User: Which surface of the phosphocarrier protein HPr from Bacillota does this antibody Fv cover?

Target: MTSKKYVIKNTIGLHARPAALFVKKAAEFESKIKVVKDDKEADAKSIISIMALGAVKGAEIVINANGDDSESAVEALVELLDSFAE

Starting Fv: VH: QVQLVQSGAEVKKPGASVKVSCKASGYTFTDYAIHWVRQAPGQGLEWVGWIDPKEGKTFYAQKFRGRVTMTRDTSISTAYMELSRLRSDDTAVYYCARPPNFEEPFALGYWGRGTLVTVSS VL: QAVLTQPPSVSGAPGQRVTISCTGSSSNNFAKYDVHWYQQLPGTAPKLLIYGNNERPSGVPDRFSGSKSGTSASLAITGLQAEDEADYYCQSFDYSTLSAVFGGGTQLTVL

Structure prediction before any mutation:
């Protein structure tokens, strides 16, 4: 199991196109991936769940991955989140 | 090549339920959400909700919560919308629609032809 | 819930340029999110004309264009043709209600 805290940096957060890209990246991995915000949990492979989190700029999230590729999954998702800088 | 084929028109009495189907073809059904939109005669478009067919997760517009259920059967690439406790003001054409691409989940790129649901006593 | 306001009708002569506005009621919410446009010919399902503010799907003529600035989006139609006579809807997403929202529609008449 791999777990990483992340503070959302981009203006729109995990909504619209950033959310779609995040879900697409998460789906590339075999691990089960959850994103937690304020005691809410979302399946990282579900666009409806991710958008319902309300993860806006400044929100602290936790990315939890469980599976053989969990470290690679979390690393890739964090790198993608960093790429949304604007 | 993408097609969404909807079930035929329905006539219902107030208080009944209706279930409209939307069969998808020409793409991998579980890759895209299915939206439902209705249009009352002479009126504009009204979003009802959507379903993620991969896991069956749904979200409904507040107006319809408690009366609408969206489901799917991935084995036949078909989405369903069921509306219960029908009222005369539920008379509308009900459309299913799919996003044009993965990056635009709230744009509606492909539409069914619509299913007329008429609610009258 | 956000409200998208469109003029109820617009008109133009063949060959002219017309624009249809779409204005959001919540400036911060609307300014952050994409606007999509649909054409609905009489008796048919809506057809996506513009997505992501200004992107044309394959098969949509380049005389249709979209733009967005702040709380206002615009659909422009140049070289107006008789077959453009239809209803036009803008649409966005309201993140406070997690719902898609349509404008009230604009009836375009070609004179």
């Amino acid at each position: 199991m791999t777990s990483k805290k992340y503070v959302i940096k981009n203006t729109i957060g995990l909504h619209a196109r950033p959310a779609a890209l995040f879900v697409k990246k998460a789906a590339e991995f075999e691990s089960k991936i959850k994103v937690v915000k304020d005691d809410k949990e979302a399946d990282a492979k579900s666009i409806i769940s991710i958008m319902a989190l309300g993860a806006v700029k400044g929100a602290e999230i936790v990315i939890n991955a469980n599976g053989d590729d969990s470290e690679s999954a979390v690393e890739a998702l964090v790198e993608l989140l960093d790429s949304f800088a604007e | 090549q993408v097609q969404l084929v909807q079930s035929g028109a329905e006539v219902k009495k107030p208080g009944a339920s209706v279930k409209v189907s939307c069969k998808a073809s020409g793409y991998t059904f579980t890759d895209y959400a299915i939206h439902w939109v209705r249009q009352a005669p002479g009126q504009g478009l009204e979003w009802v909700g959507w379903i993620d067919p991969k896991e069956g997760k749904t979200f409904y517009a507040q107006k319809f919560r408690g009366r609408v259920t969206m489901t799917r059967d991935t084995s036949i690439s078909t989405a369903y919308m069921e509306l219960s406790r029908l009222r005369s003001d539920d008379t509308a054409v009900y459309y299913c629609a799919r996003p044009p691409n993965f990056e635009e989940p709230f744009a509606l790129g492909y539409w069914g032809r619509g299913t007329l649901v008429t609610v009258s006593s | 819930q956000a409200v998208l306001t469109q003029p109820p009708s617009v008109s133009g002569a063949p060959g002219q340029r017309v624009t249809i506005s779409c204005t959001g009621s919540s400036s911060n919410n609307f300014a952050k999110y994409d606007v999509h446009w649909y054409q609905q010919l009489p008796g048919t399902a809506p057809k996506l004309l513009i997505y992501g503010n200004n992107e044309r799907p394959s098969g949509v003529p380049d005389r249709f264009s979209g733009s967005k600035s702040g709380t206002s989006a615009s659909l422009a139609i140049t070289g107006l043709q008789a077959e453009d006579e239809a209803d036009y809807y803008c649409q966005s997403f309201d993140y406070s209600t997690l719902s898609a929202v349509f404008g009230g529609g604009t009836q375009l008449t070609v004179l």

Reply: It covers a largely helical face, with R17, A20, L21 and K24 on one side, hydrophobic I47, I48 and M51 on the other, and loop residues I12 and H15 alongside. All structures and binding effects here are computational predictions, not experimental measurements. Target residues have no prefix, H: and L: mark the heavy and light chains, and numbering is sequential along each chain. Each variant is built on the template, the best design so far.

User: How does L:Y95G compare with the starting template?

Reply: L:Y95, in CDR-L3, rests against H15 and M51. The variant probably outperforms the template by far, and replaces it. Glycine only grazes H15, but H:W50 now reaches M51, and L:K32 meets T11 and I12. Removing the ring may let the surrounding loops settle closer.

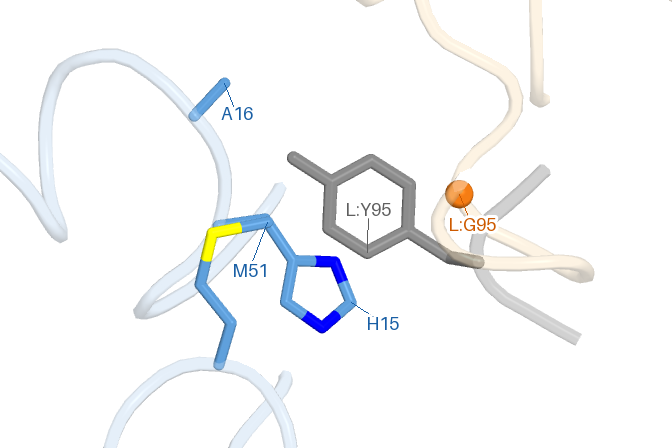
L:Y95G near H15, A16 and M51, with the old side chain gray, the new residue orange and target residues blue. Each close-up shows one of several predicted models, with close polar atoms joined by dashes; a bond that most other predictions lack is treated as absent in the text.

User: Is L:L98G a stronger binder, a weaker binder, or no change?

Reply: L:L98, also in CDR-L3, lies against H15. The prediction is a weaker binder, so leucine stays. Glycine makes no lasting contact, and although L:Y33 leans more on H15, that apparently cannot replace the missing side chain.

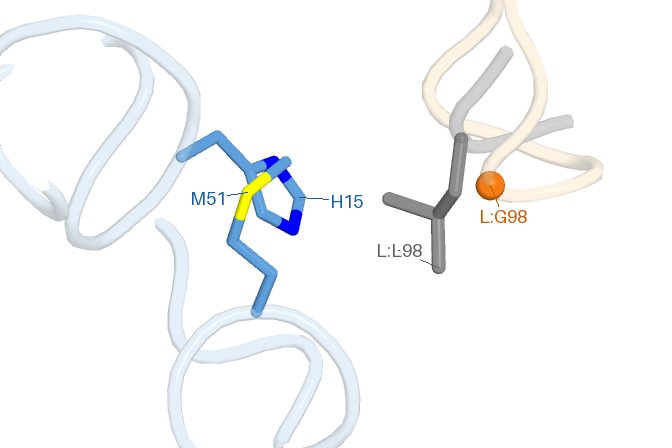
L:L98G beside target H15 and M51.

User: Does H:F102S bind more tightly than the template?

Reply: H:F102, in CDR-H3, leans on K24. Predicted binding is essentially unchanged, and the template stands. Serine hydrogen-bonds to K24, plausibly trading a nonpolar contact for a polar one of similar worth.

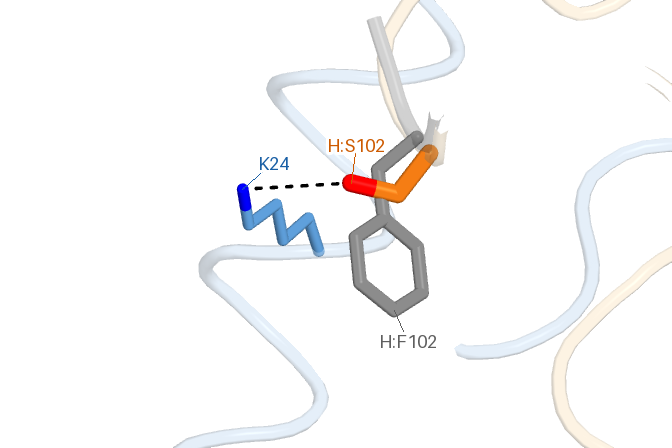
H:F102S beside target K24.

User: How does H:F59I+L:L98F affect the binder?

Reply: H:F59, in CDR-H2, brushes I48, while L:L98 contacts H15. The pair probably underperforms the template by a wide margin and is dropped. The variant cannot be placed reliably on HPr, so contacts offer no explanation, and neither mutation can be blamed alone.

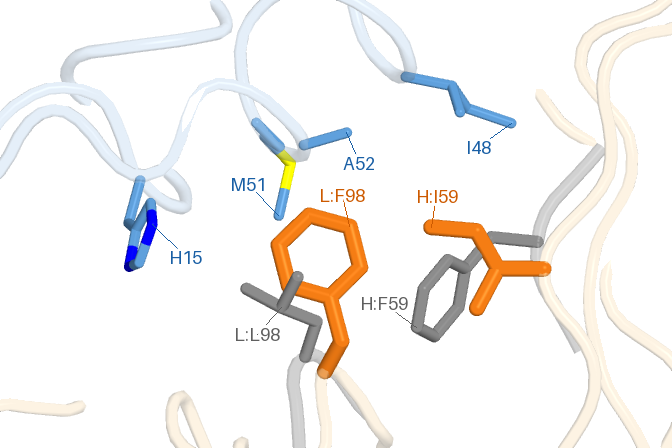
H:F59I+L:L98F with target H15, I48, M51 and A52.

User: Where does L:Y33L+L:L98I fall: stronger, weaker or unchanged?

Reply: L:Y33, in CDR-L1, touches I12 and A16 and hydrogen-bonds to H15, which L:L98 also contacts. Predicted binding is much weaker, so neither mutation is kept. L:L33 retains only I12, while L:I98 touches H15 and M51. Losing the hydrogen bond may matter, though the two effects cannot be separated.

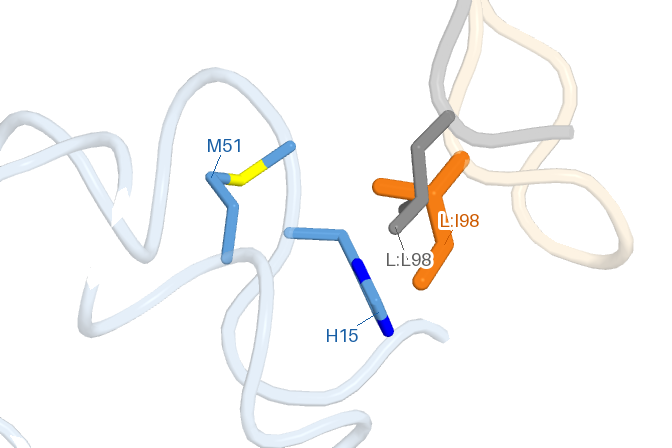
The L:L98I mutation with target H15 and M51.

User: Does L:Y33W tighten binding?

Reply: This replaces the same tyrosine, with its hold on I12, H15 and A16. Binding is predicted to be weaker, and tyrosine stays. Tryptophan touches those residues but lacks the hydrogen bond. L:K32 loses T11 and L:L98 loses H15, although H:D52 gains a hydrogen bond to S46 and H:P105 reaches I47. The larger ring likely unsettles the light chain's fit.

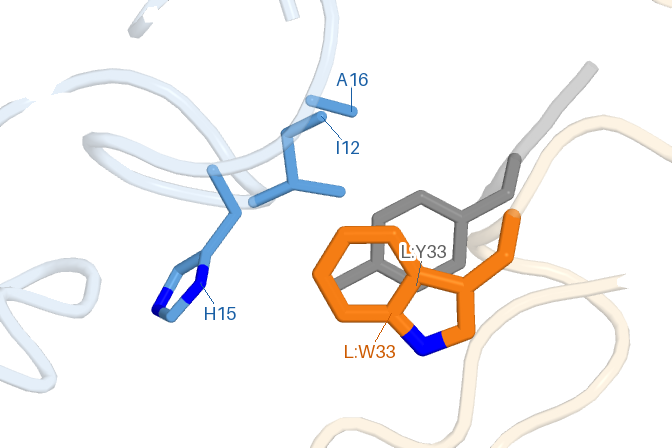
L:Y33W with target I12, H15 and A16.

User: How does H:T58W+H:E104Q measure up against the template?

Reply: H:T58, in CDR-H2, skims I48, and H:E104, in CDR-H3, forms a salt bridge with R17. The variant probably matches the template and is not adopted. Tryptophan still only skims I48, and glutamine hardly reaches R17. New contacts, H:F102 with A20 and L:Y33 with H15, may offset the lost bridge.

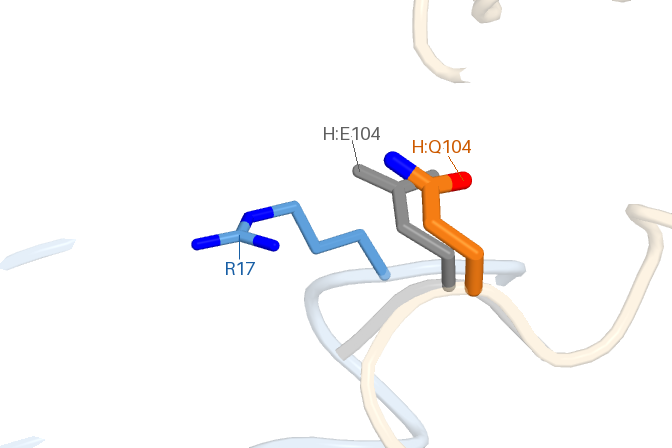
The H:E104Q mutation beside target R17.

User: Would you class H:E55D+L:K32H as stronger, weaker or unchanged?

Reply: H:E55, in CDR-H2, sits near the similarly negative D43, and L:K32, in CDR-L1, contacts T11 and I12. This is a stronger binder by prediction, and becomes the template. H:D55 hydrogen-bonds to S46, while L:H32 keeps T11 and I12. L:D34 gains a salt bridge with R17, and L:Y33 settles against H15. The shorter acid may ease repulsion, and removing lysine's charge may suit the approach to R17, but neither mutation is tested alone.

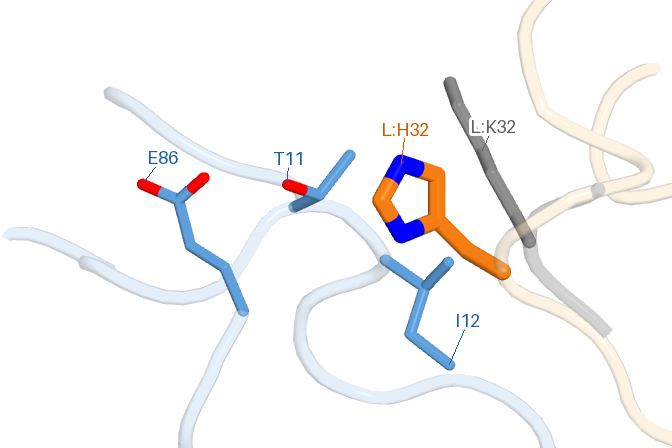
The L:K32H mutation with target T11, I12 and E86.

User: Does H:F102A+L:H32N hold HPr more tightly?

Reply: H:F102 contacts K24, and L:H32 contacts T11 and I12. Computed binding is about the same, so the template stands. Alanine just brushes A20, and asparagine keeps only I12. R17 switches its salt bridge from L:D34 to H:E103, which may help the interface tolerate the smaller side chains.

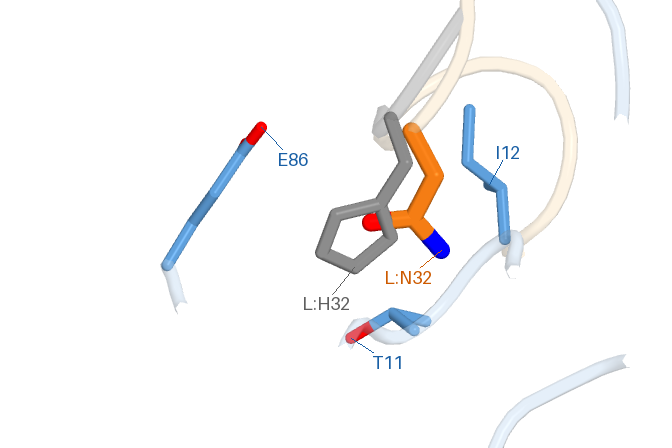
The L:H32N mutation with target T11, I12 and E86.

User: Evaluate L:Y33K against the template.

Reply: L:Y33 now lies against I12, H15 and A16, still hydrogen-bonded to H15. The variant probably underperforms and is set aside. Lysine only grazes I12 and H15, and H:K57 loses I48. Every replacement tried here forfeits the hydrogen bond, suggesting that this loop favors tyrosine's combination of ring and hydroxyl.

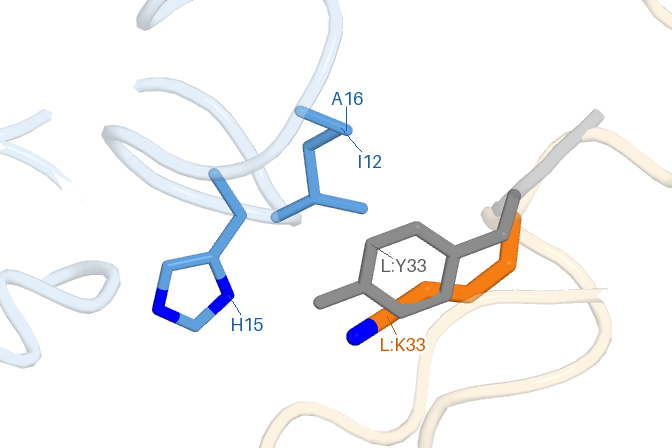
L:Y33K with target I12, H15 and A16.

User: Stronger, weaker or no change for L:D34I?

Reply: L:D34, in CDR-L1, forms a salt bridge with R17. A far weaker binder is expected, so aspartate stays. Isoleucine finds no stable partner, and L:Y33 lies less snugly against H15. The likely cost is a nonpolar group replacing arginine's counter-charge, this time with no new bridge to compensate.

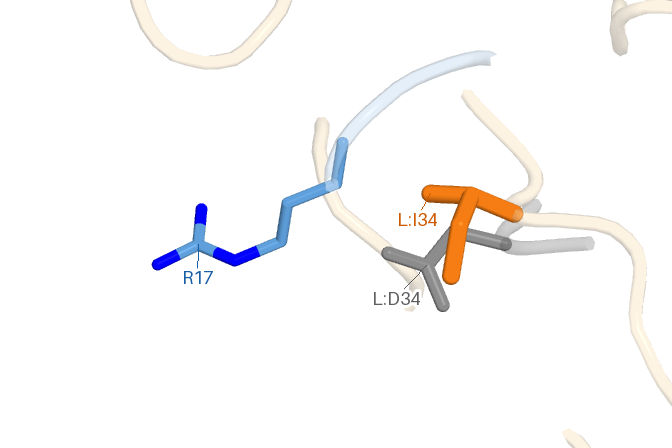
L:D34I beside target R17.

User: Does L:L98F alone bind more tightly?

Reply: L:L98 still rests on H15. Modelled binding is weaker, and the template is retained. Phenylalanine also contacts H15, so the contacts do not explain the loss. Since glycine fares worse too, leucine's intermediate size may fit best.

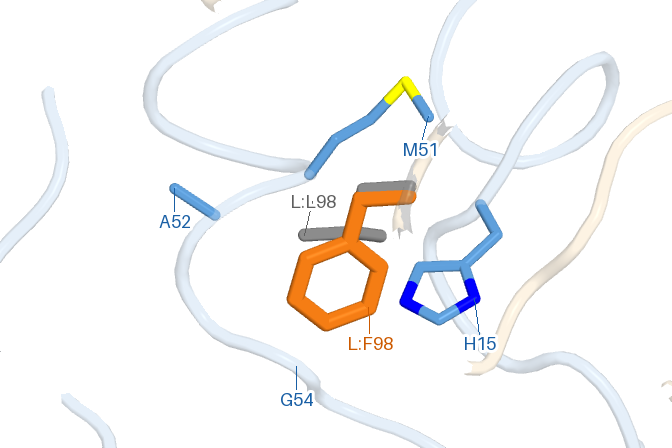
L:L98F with target H15, M51, A52 and G54.

User: What does H:D52K do relative to the template?

Reply: H:D52, in CDR-H2, sits against I48. The variant probably falls far short of the template and is dropped. No dependable binding arrangement emerges, so its contacts are unknown. A longer, oppositely charged side chain may simply not fit beside I48.

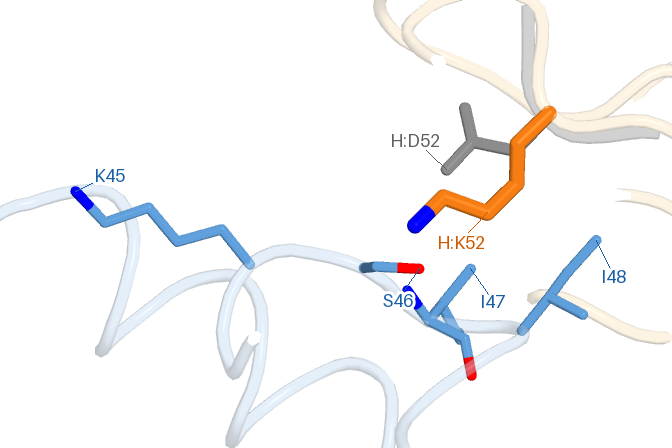
H:D52K, laid onto the template's pose, with target K45, S46, I47 and I48.

User: Which bin takes H:N101V: stronger, weaker or no change?

Reply: H:N101, in CDR-H3, has no persistent contact with HPr. The prediction is a stronger binder, which becomes the template. Valine does not engage the target either, but neighboring H:F102 now reaches V23. The benefit is probably indirect, perhaps through the shape of the loop.

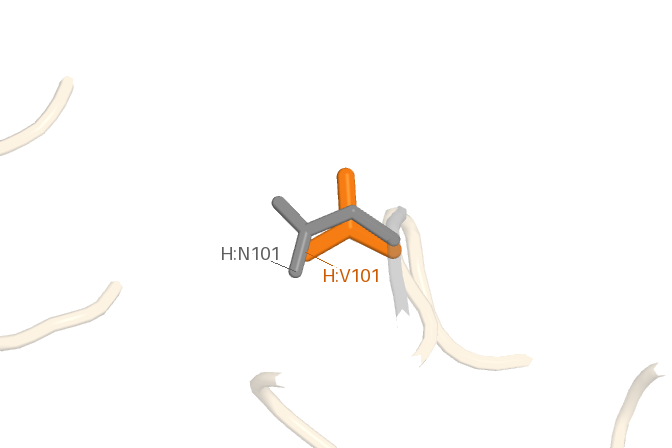
H:N101V, with no target residue close enough to be drawn.

User: Is binding tighter with L:G95L?

Reply: L:G95 only grazes H15. Binding is expected to be weaker, so glycine stays. Leucine contacts H15 and V56, but L:Y33 loses its hydrogen bond to H15, L:L98 loses H15, and H:E103 loses L21. As with tyrosine, bulk here seems to make local contacts at the expense of the wider fit.

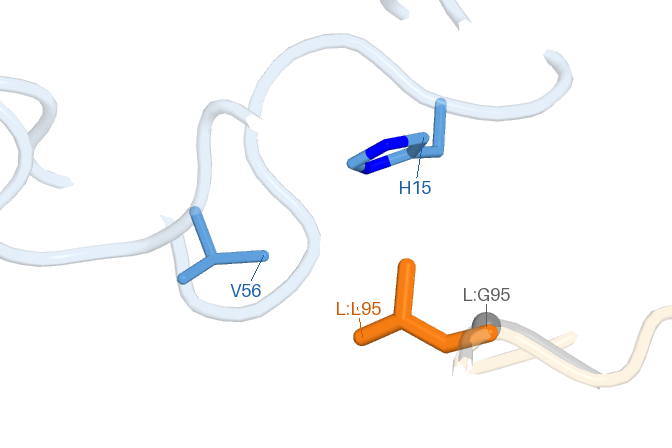
L:G95L with target H15 and V56.

User: Which design comes out best overall?

Reply: It is H:E55D+H:N101V+L:K32H+L:Y95G, which has a confidently modelled interface and is predicted to bind far better than the start.

Final Fv: VH: QVQLVQSGAEVKKPGASVKVSCKASGYTFTDYAIHWVRQAPGQGLEWVGWIDPKDGKTFYAQKFRGRVTMTRDTSISTAYMELSRLRSDDTAVYYCARPPVFEEPFALGYWGRGTLVTVSS VL: QAVLTQPPSVSGAPGQRVTISCTGSSSNNFAHYDVHWYQQLPGTAPKLLIYGNNERPSGVPDRFSGSKSGTSASLAITGLQAEDEADYYCQSFDGSTLSAVFGGGTQLTVL

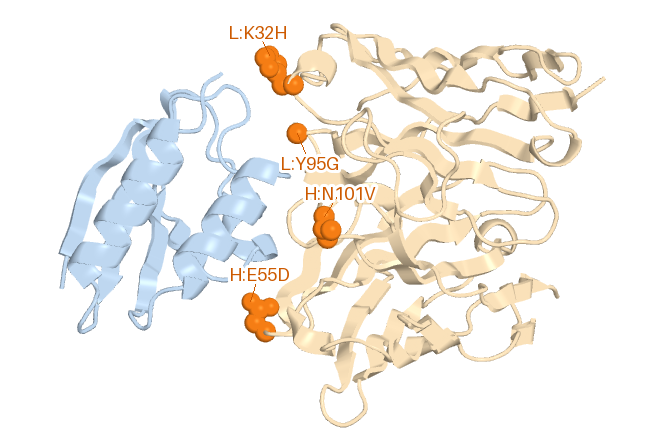
The whole final complex, with HPr pale blue, the Fv pale orange and side chains that differ from the start as orange spheres.

User: What does this target want from a binder?

Reply: The predictions favor aromatic cover for the hydrophobic patch: H:W50 across I47, I48 and M51, with H:F106 and L:F93 also on M51. Beside it, they favor short acids, H:D52 against I48 and H:D55 hydrogen-bonded to S46, although the latter's benefit appears only together with L:H32.

The loop around H15 is best served by tyrosine at L:33, leucine at L:98 and glycine at L:95. The basic residues pair with acids, R17 with L:D34 and H:E104, and K24 with H:E103. Valine is favored at H:101 despite making no direct contact, while H:102 tolerates smaller residues in the templates tested.

The predictions argue against bulk at L:95, replacing L:Y33, much smaller or larger residues at L:98, a hydrophobic residue at L:34 and lysine at H:52.